# Nanobody design against Arabidopsis chloroplastic FAD synthetase 1 (RIBF1)

Target sequence: AEGLSPVAGGIVALGKFDALHIGHRELAIQAARIGTPYLLSFVGLAEVLGWKPRAPIVAKCDRKRVLSSWASYCGNIAPVEFEIEFASVRHLNPQQFVEKLSRELRVCGVVAGENYRFGYRASGDASELVRLCKDFGISAYIINSVMDKNQVSVNTEEEDSKSKERGQVSSTRVRHALAAGDVRYVTELLGRPHRVISRTRTQDLTSKRGRISLQTSSLLNLPPGNGVYKACSLIVGDKHPISCKVIVDTSNLYIETEEERFHNSDESQEFQLLGIEFG

Starting nanobody, numbered sequentially: ELQLVESGGGLVQAGGSLTVSCAASGFTFSDYAMGWSRQAPGKERELVAAITYGGSTYYADTVKGRFTISRDNAKNTLYLQMNSLKPEDTAMYYCAAGPSYWGYDLSDDFDYWGQGTQVTVSG

Backbone model:
């Protein structure tokens, strides 16, 4: 039996791709320069580890849109995400994981960041990934971290080097910026406006005096911190974005717009997906 | 419930040394990478150091050679030894925990955070 995996012959980017930030995008770009780009993601970690799951940075239903937007960076081929259940790999040592990549998934190559760790208890690092991949006949490429803007005057003294030290782009940094309500900075880190998805009852989409009220519990991904966001867009189905103001508090999200009616194909569905872009 | 409690912060003179620690409870310590991040007023939070259960480490370039991260897995305690301290090391230092063992750039993402301990370097 020669069944091929969905990623066979491809170049897989390895990482935890919660944010799909510009550092993650760089891994996909480098994979695309070598071959057909994939992102290899793990799912189910919180359940296996017995901890409270975090709201994702990118809603699962929105990930394909984000990856499609990377096509222009990737030779007009949008990278495709392949998910592995964490429970199925959690106890593999580094060699067993690379063997799985080579013999089961049949990948041609991998791309990983310089601080990548893998295998049981993170016993494998980037240099071991390269060594093991060579042993199993697949290519490995280690990519430098993407740094958060190092804009420093060329003729400045060493004291100005502190302004260079914003560090690398990371999912933690995205989460912290979101919590602070700094949606412009989040846009820089993500390379796109942050989009929050709500699974909203159709009856709640009826504007009352130009205001829609949603519970934060209906959100599928992480909103920005409490505050007022004046330059937002509301996305309903395939329609053009509607300019709006969004007010976020602990329990509710209020969307204010001058349009009083919202329609989604005129069908009587109980729930609809609503997109809210910040910034 | 998972708890991360930092201690050991304080005021120190430039060129001096300080060790901060983090007591962890409420989880299986070996399932987590541990790390230290810092945040100075008006700056973004910066991952300073991280360490896996087996001792593999990450250090930010700004502290490499001066700071040492370590963990005592028997006591569920994380340490950061900070030597040759500079005024720019002044920050709130936060203990962090995250899953470290699969598909994880050690510098990219941490899930849990403590309340922090203040380190102030004068001079």
């Amino acid at each position: 039996a020669e069944g091929l995996s969905p990623v066979a012959g491809g170049i897989v980017a390895l990482g935890k791709f919660d944010a799909l930030h510009i550092g993650h995008r760089e891994l996909a770009i480098q994979a695309a320069r070598i071959g057909t780009p994939y992102l290899l993601s793990f799912v189910g970690l919180a359940e296996v580890l017995g901890w409270k799951p975090r709201a994702p940075i990118v809603a699962k239903c929105d990930r394909k849109r984000v990856l499609s937007s990377w096509a222009s960076y990737c030779g007009n081929i949008a990278p495709v995400e392949f998910e592995i259940e964490f429970a199925s790999v959690r106890h593999l040592n580094p060699q067993q994981f690379v063997e799985k990549l080579s013999r089961e998934l049949r990948v041609c190559g991998v791309v990983a960041g310089e601080n990548y760790r893998f295998g049981y208890r993170a016993s494998g690092d980037a240099s071991e990934l390269v060594r093991l991949c060579k042993d199993f006949g697949i290519s490995a490429y280690i990519i430098n971290s993407v740094m958060d803007k190092n804009q420093v005057s060329v003729n400045t003294e060493e004291e100005d080097s502190k302004s260079k030290e914003r560090g690398q782009v990371s999912s933690t940094r995205v989460r912290h910026a979101l919590a602070a309500g700094d949606v412009r900075y989040v846009t820089e880190l993500l390379g796109r406006p942050h989009r929050v998805i709500s699974r909203t009852r159709t009856q709640d989409l009826t504007s009352k005096r130009g205001r829609i009220s949603l519970q934060t519990s209906s959100l599928l991904n992480l909103p920005p911190g409490n505050g007022v966001y004046k330059a937002c867009s509301l996305i309903v189905g395939d329609k053009h974005p509607i300019s709006c103001k969004v007010i976020v508090d602990t329990s509710n999200l209020y969307i204010e717009t001058e349009e009083e009616r919202f329609h989604n194909s005129d069908e009587s569905q109980e729930f609809q997906l609503l997109g809210i872009e910040f910034g | 419930e998972l708890q991360l409690v930092e201690s050991g912060g304080g005021l120190v003179q430039a060129g001096g040394s300080l060790t901060v620690s983090c007591a962890a409870s409420g989880f299986t310590f070996s399932d987590y990478a541990m790390g230290w991040s810092r945040q100075a007023p008006g700056k973004e939070r910066e991952l300073v150091a991280a360490i896996t259960y087996g001792g593999s480490t990450y250090y930010a370039d700004t502290v490499k050679g001066r700071f040492t991260i370590s963990r005592d897995n028997a006591k569920n305690t994380l340490y950061l030894q900070m030597n040759s301290l500079k005024p720019e090391d002044t920050a709130m230092y936060y203990c962090a925990a995250g899953p470290s063992y699969w598909g994880y750039d050690l510098s990219d993402d941490f899930d849990y955070w403590g309340q922090g301990t203040q380190v102030t370097v004068s001079g």

All structures and outcomes here are computed predictions, and none has been checked at the bench.

## CDR3 beside target Asn115 and Arg117

The first candidate, L106V in CDR3, is predicted to weaken binding relative to the starting nanobody, which remains the template (the best design so far). Like leucine, valine makes a backbone hydrogen bond with target Asn115 and rests against Arg117. These contacts do not explain the result, although elsewhere binder Trp102 loses its hydrogen bond to the backbone of target Val89.

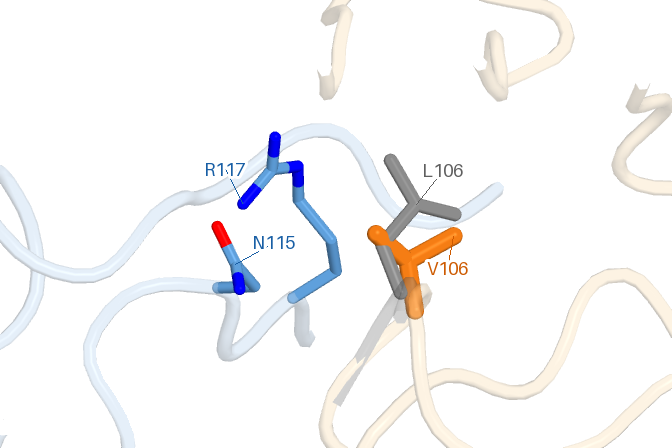
L106V beside target Asn115 and Arg117, with the old side chain gray, the new one orange and target residues blue. Only one of the repeated predictions is pictured each time, with dashes for its possible hydrogen bonds; the description keeps to bonds found in a majority of the models.

With G98K/S100D/Y104F, the modelled interface deteriorates. Binder Phe104 keeps the backbone bond to target Arg117 and adds contact with Lys16 and Leu45, while binder Lys98 and Asp100 hardly engage. Binder Asp108 loses its hydrogen bond to target His21, but no single edit can be blamed.

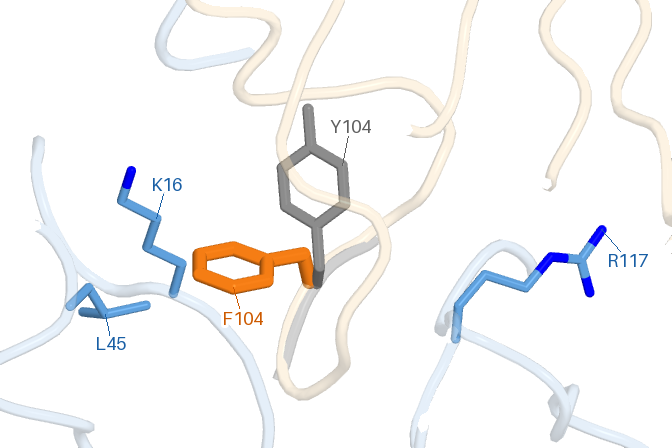
Y104F with target Lys16, Leu45 and Arg117.

G98K/Y104E is computed to be unfavorable. Binder Glu104 touches target Lys16 without forming a salt bridge and gives up the backbone bond to Arg117. Binder Asp108 also loses its bonds to target His21 and His24, so replacing the ring with a flexible acid may unsettle the loop.

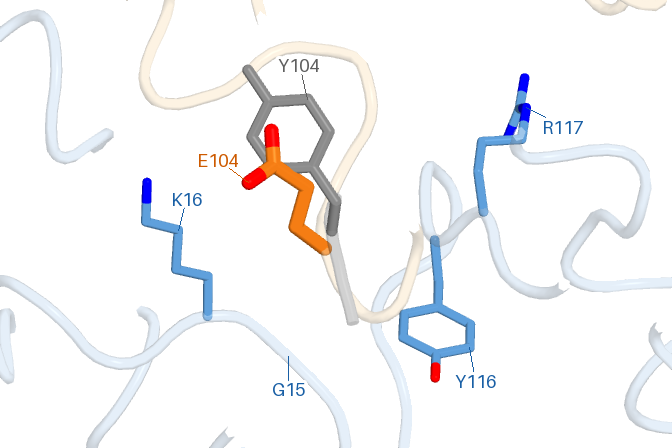
Y104E with target Gly15, Lys16, Tyr116 and Arg117.

S107T is expected to enhance affinity and enters the template. Serine hydrogen-bonds to target Asn115 and Gln168; threonine keeps the Gln168 bond and lies against Asn115 instead. Its extra methyl group probably improves the fit while preserving a useful hydroxyl.

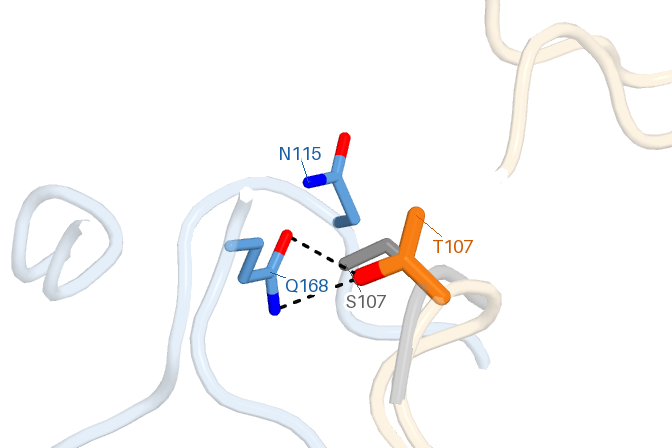
S107T with target Asn115 and Gln168.

## CDR1 and CDR3, from target Arg90 to His21

For Y101E/D105H, computed binding goes down. Binder Tyr101 contacts target Phe86, Tyr120 and Arg121, whereas glutamate meets Val48 and Phe86 and forms a salt bridge with Arg90. Binder His105 keeps the contact with target Asn115 and adds a hydrogen bond to the Gly113 backbone. The new polar pairings may not repay the loss of a broad aromatic surface.

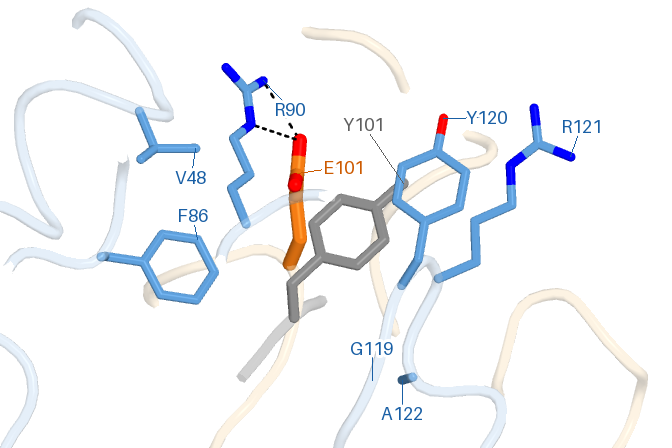
Y101E amid target Val48, Phe86, Arg90, Tyr120 and Arg121.

D31Y/T107S/D108Q is predicted to weaken binding greatly. The nanobody cannot be placed reliably, so its new contacts are unknown. In the template, binder Asp108 hydrogen-bonds to target His21, His24 and Ser171. A neutral amide may serve this polar site poorly, though the candidate also gives up the favorable Thr107.

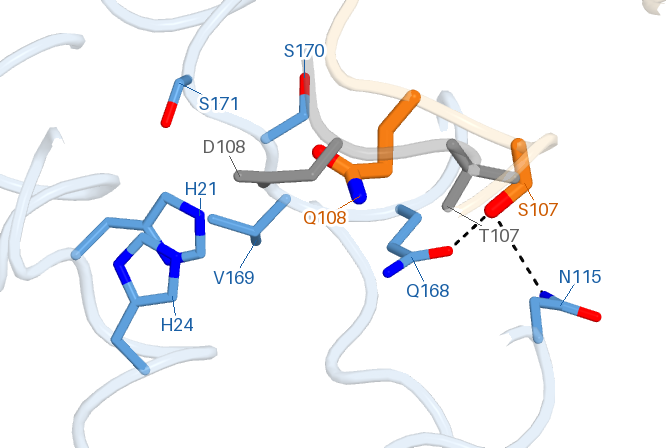
D108Q and T107S with target His21, His24, Asn115, Gln168 and Ser171.

Under G98K/S100D/T107S, the modelled interface deteriorates sharply. Binder Ser107 only grazes target Asn115 and Gln168, both of which threonine engages. Binder Asp100 now lies against target Arg121 but forms no salt bridge, which may leave its charge poorly compensated. Binder Tyr32 also lets go of target Trp51.

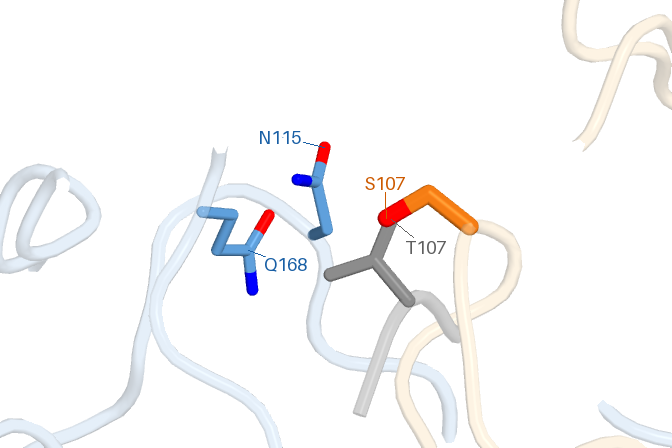
T107S with target Asn115 and Gln168.

D31Y/Y104F is computed to be favorable, and both edits join S107T in the template. In CDR1, Tyr31 replaces a salt bridge to target Arg90 with a hydrogen bond and stays against Leu49. Binder Phe104 keeps its backbone bond to target Arg117 while its packing shifts from Lys16 to Arg117 and Ala122. The hydroxyl at 104 appears dispensable, but either edit could supply the gain.

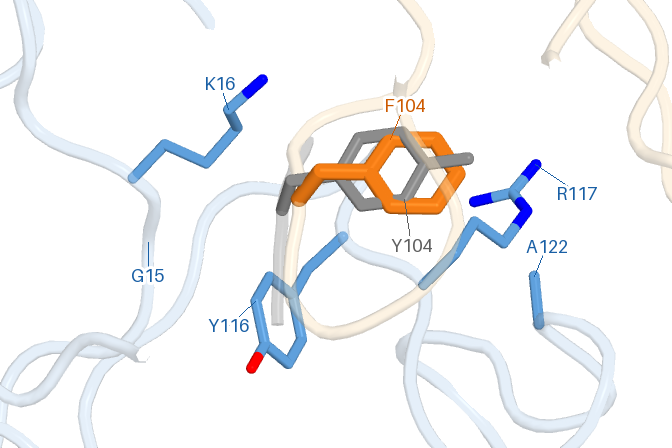
Y104F with target Gly15, Lys16, Tyr116, Arg117 and Ala122.

## The polar site at target Ser171 and the patch around Arg121

With D105Q/D108H, computed binding goes down steeply, and no dependable bound arrangement emerges. The template's Asp105 touches target Asn115, while its Asp108 bonds to target His21, Ser171 and Thr172. As with Gln108, losing the acid is a plausible cause, though neither replacement is tested alone.

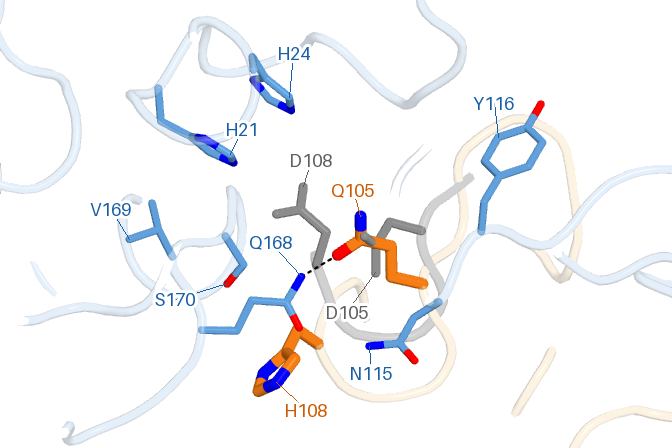
D108H and D105Q with target His21, His24, Asn115, Tyr116 and Ser170.

S30D/T107S/D108E is expected to reduce affinity. Binder Asp30 gains a salt bridge to target Arg121, where serine has no lasting contact. Binder Glu108 still reaches target His21 and Ser171, but loses the backbone-to-backbone bonds with Ser171 and Thr172 and sits near the like charge of Asp18. Those costs may outweigh the new bridge.

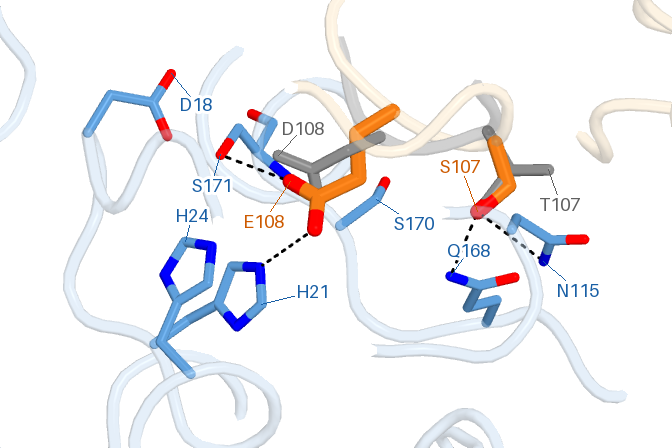
D108E and T107S with target Asp18, His21, Asn115, Gln168 and Ser171.

T107S/D108E/F110Y is computed to be probably unfavorable, so the template stands. Binder Tyr110 makes the same backbone bond to target Thr172 as phenylalanine, with no evident use for its hydroxyl. Binder Glu108 again lacks its backbone pairing, and Ser107 keeps the bond to target Gln168 but loses contact with Asn115.

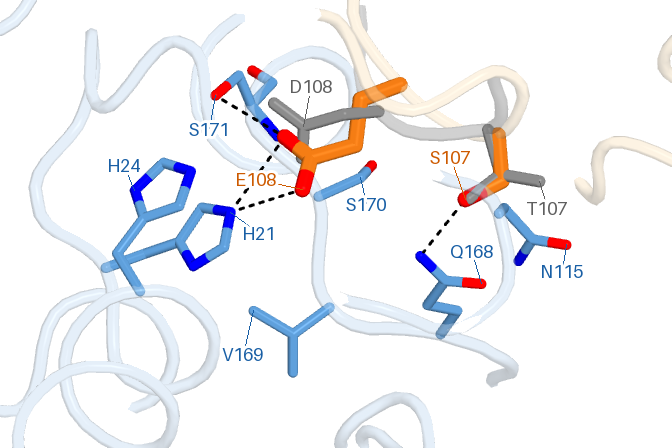
D108E and T107S with target His21, His24, Asn115, Gln168 and Ser171.

S30D/Y53S/D108E is predicted to strengthen binding, and all three edits pass into the template. Binder Asp30 bridges to target Arg121. In CDR2, Ser53 exchanges tyrosine's packing against that arginine for hydrogen bonds, and neighboring Gly54 adds a backbone bond to it, suggesting that the smaller residue allows a closer approach.

Binder Glu108, here beside Thr107, retains the backbone pairing with target Ser171 and Thr172 and bonds to both His21 and His24, despite nearby Asp18. This candidate differs from S30D/T107S/D108E only in having Ser53 and Thr107, so one or both seem to make the combination work.

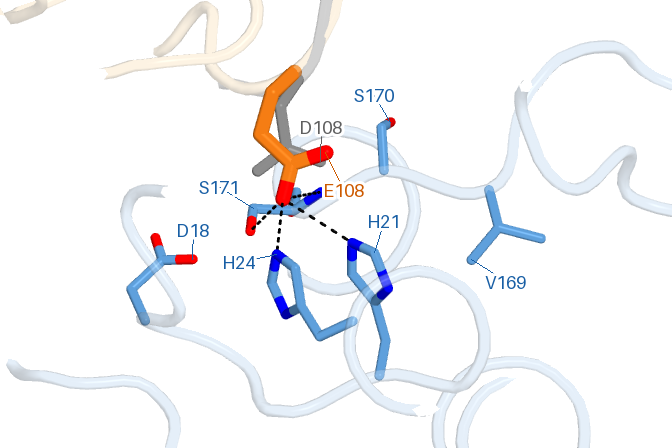
D108E with target Asp18, His21, His24, Val169, Ser170 and Ser171.

## The base of CDR3

With G35S/G98K/Y112I, the modelled interface probably deteriorates. None of the new side chains holds a stable contact, and binder Tyr112's faint touch on target Lys52 disappears. Binder Pro99 and Ser100 lose hydrogen bonds to target Lys16, so any cost may be indirect.

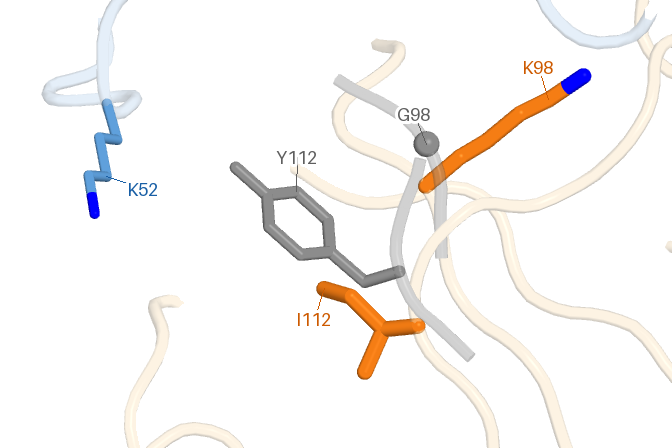
Y112I and G98K with target Lys52.

G35S/G98K/S100D is expected to reduce affinity substantially. Binder Ser100 hydrogen-bonds to target Lys16, whereas aspartate merely brushes Arg121 and Ala122. Binder Ser35 and Lys98 find no partner, and Tyr31 loses its hold on target Leu49, Trp51 and Arg90. The contrast with the previous candidate points to Asp100, which may shift how the nanobody sits.

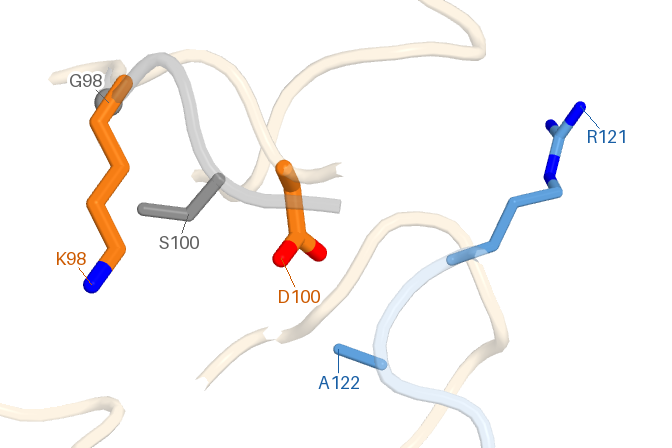
S100D and G98K with target Arg121 and Ala122, the old binder overlaid on the new pose.

G98K alone leaves computed binding essentially unchanged and is not carried forward. Neither glycine nor lysine steadily contacts the target. The bonds from binder Pro99 and Ser100 to target Lys16 vanish here too, perhaps offset by new ones from binder Asp105 and Thr107 to target Gln168 and Asn115. Lys98 by itself is therefore unlikely to explain the earlier losses.

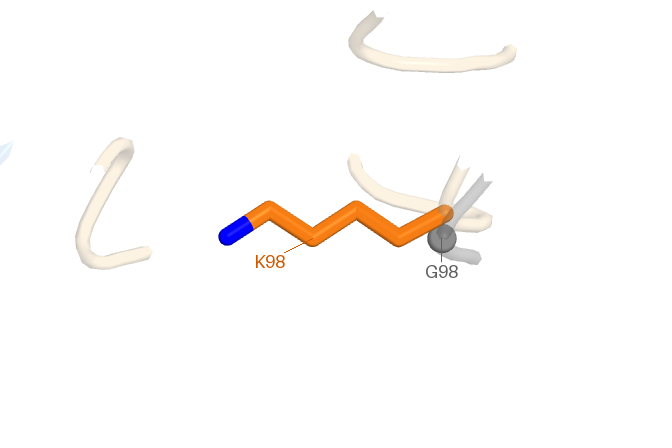
G98K, with no target residue near enough to draw.

## The interface as a whole

The best design carries S30D/D31Y/Y53S/Y104F/S107T/D108E. Its interface is modelled with confidence, and its predicted binding is far better than that of the starting nanobody.

Final sequence: ELQLVESGGGLVQAGGSLTVSCAASGFTFDYYAMGWSRQAPGKERELVAAITSGGSTYYADTVKGRFTISRDNAKNTLYLQMNSLKPEDTAMYYCAAGPSYWGFDLTEDFDYWGQGTQVTVSG

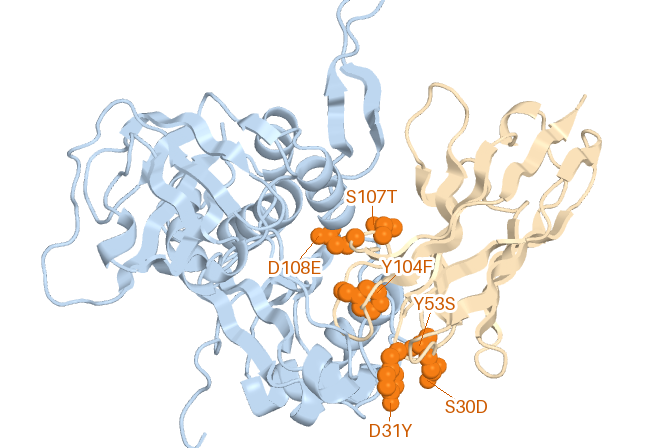
The final complex, target pale blue and binder pale orange, with side chains that differ from the start as orange spheres.

The predictions favor an interface carried mainly by CDR3. Its aromatic part places Tyr101 against target Leu49, Trp51 and Phe86, and the unedited Trp102 among target Phe42, Val89, Leu92 and Phe97. Along target Asn115 and Arg117, they favor a ring at binder position 104, leucine at 106 and threonine at 107.

The polar part calls for an acid at binder position 108, facing target His21 and His24, with its backbone paired to Ser171 and Thr172. Binder Asp109 and Asp111, also unedited, supply salt bridges to the target's Lys16 and Arg54 patch. Outside CDR3, the favored combinations include tyrosine at 31, plus an acid at 30 and a small hydrogen-bonding residue at 53 to hold target Arg121.

The predictions disfavor valine at 106 and serine at 107. On the evidence of combined edits only, they also argue against acids at 100, 101 or 104 and against glutamine or histidine at 108. An added salt bridge is no assurance of better computed binding when aromatic packing or backbone pairing is lost along with it.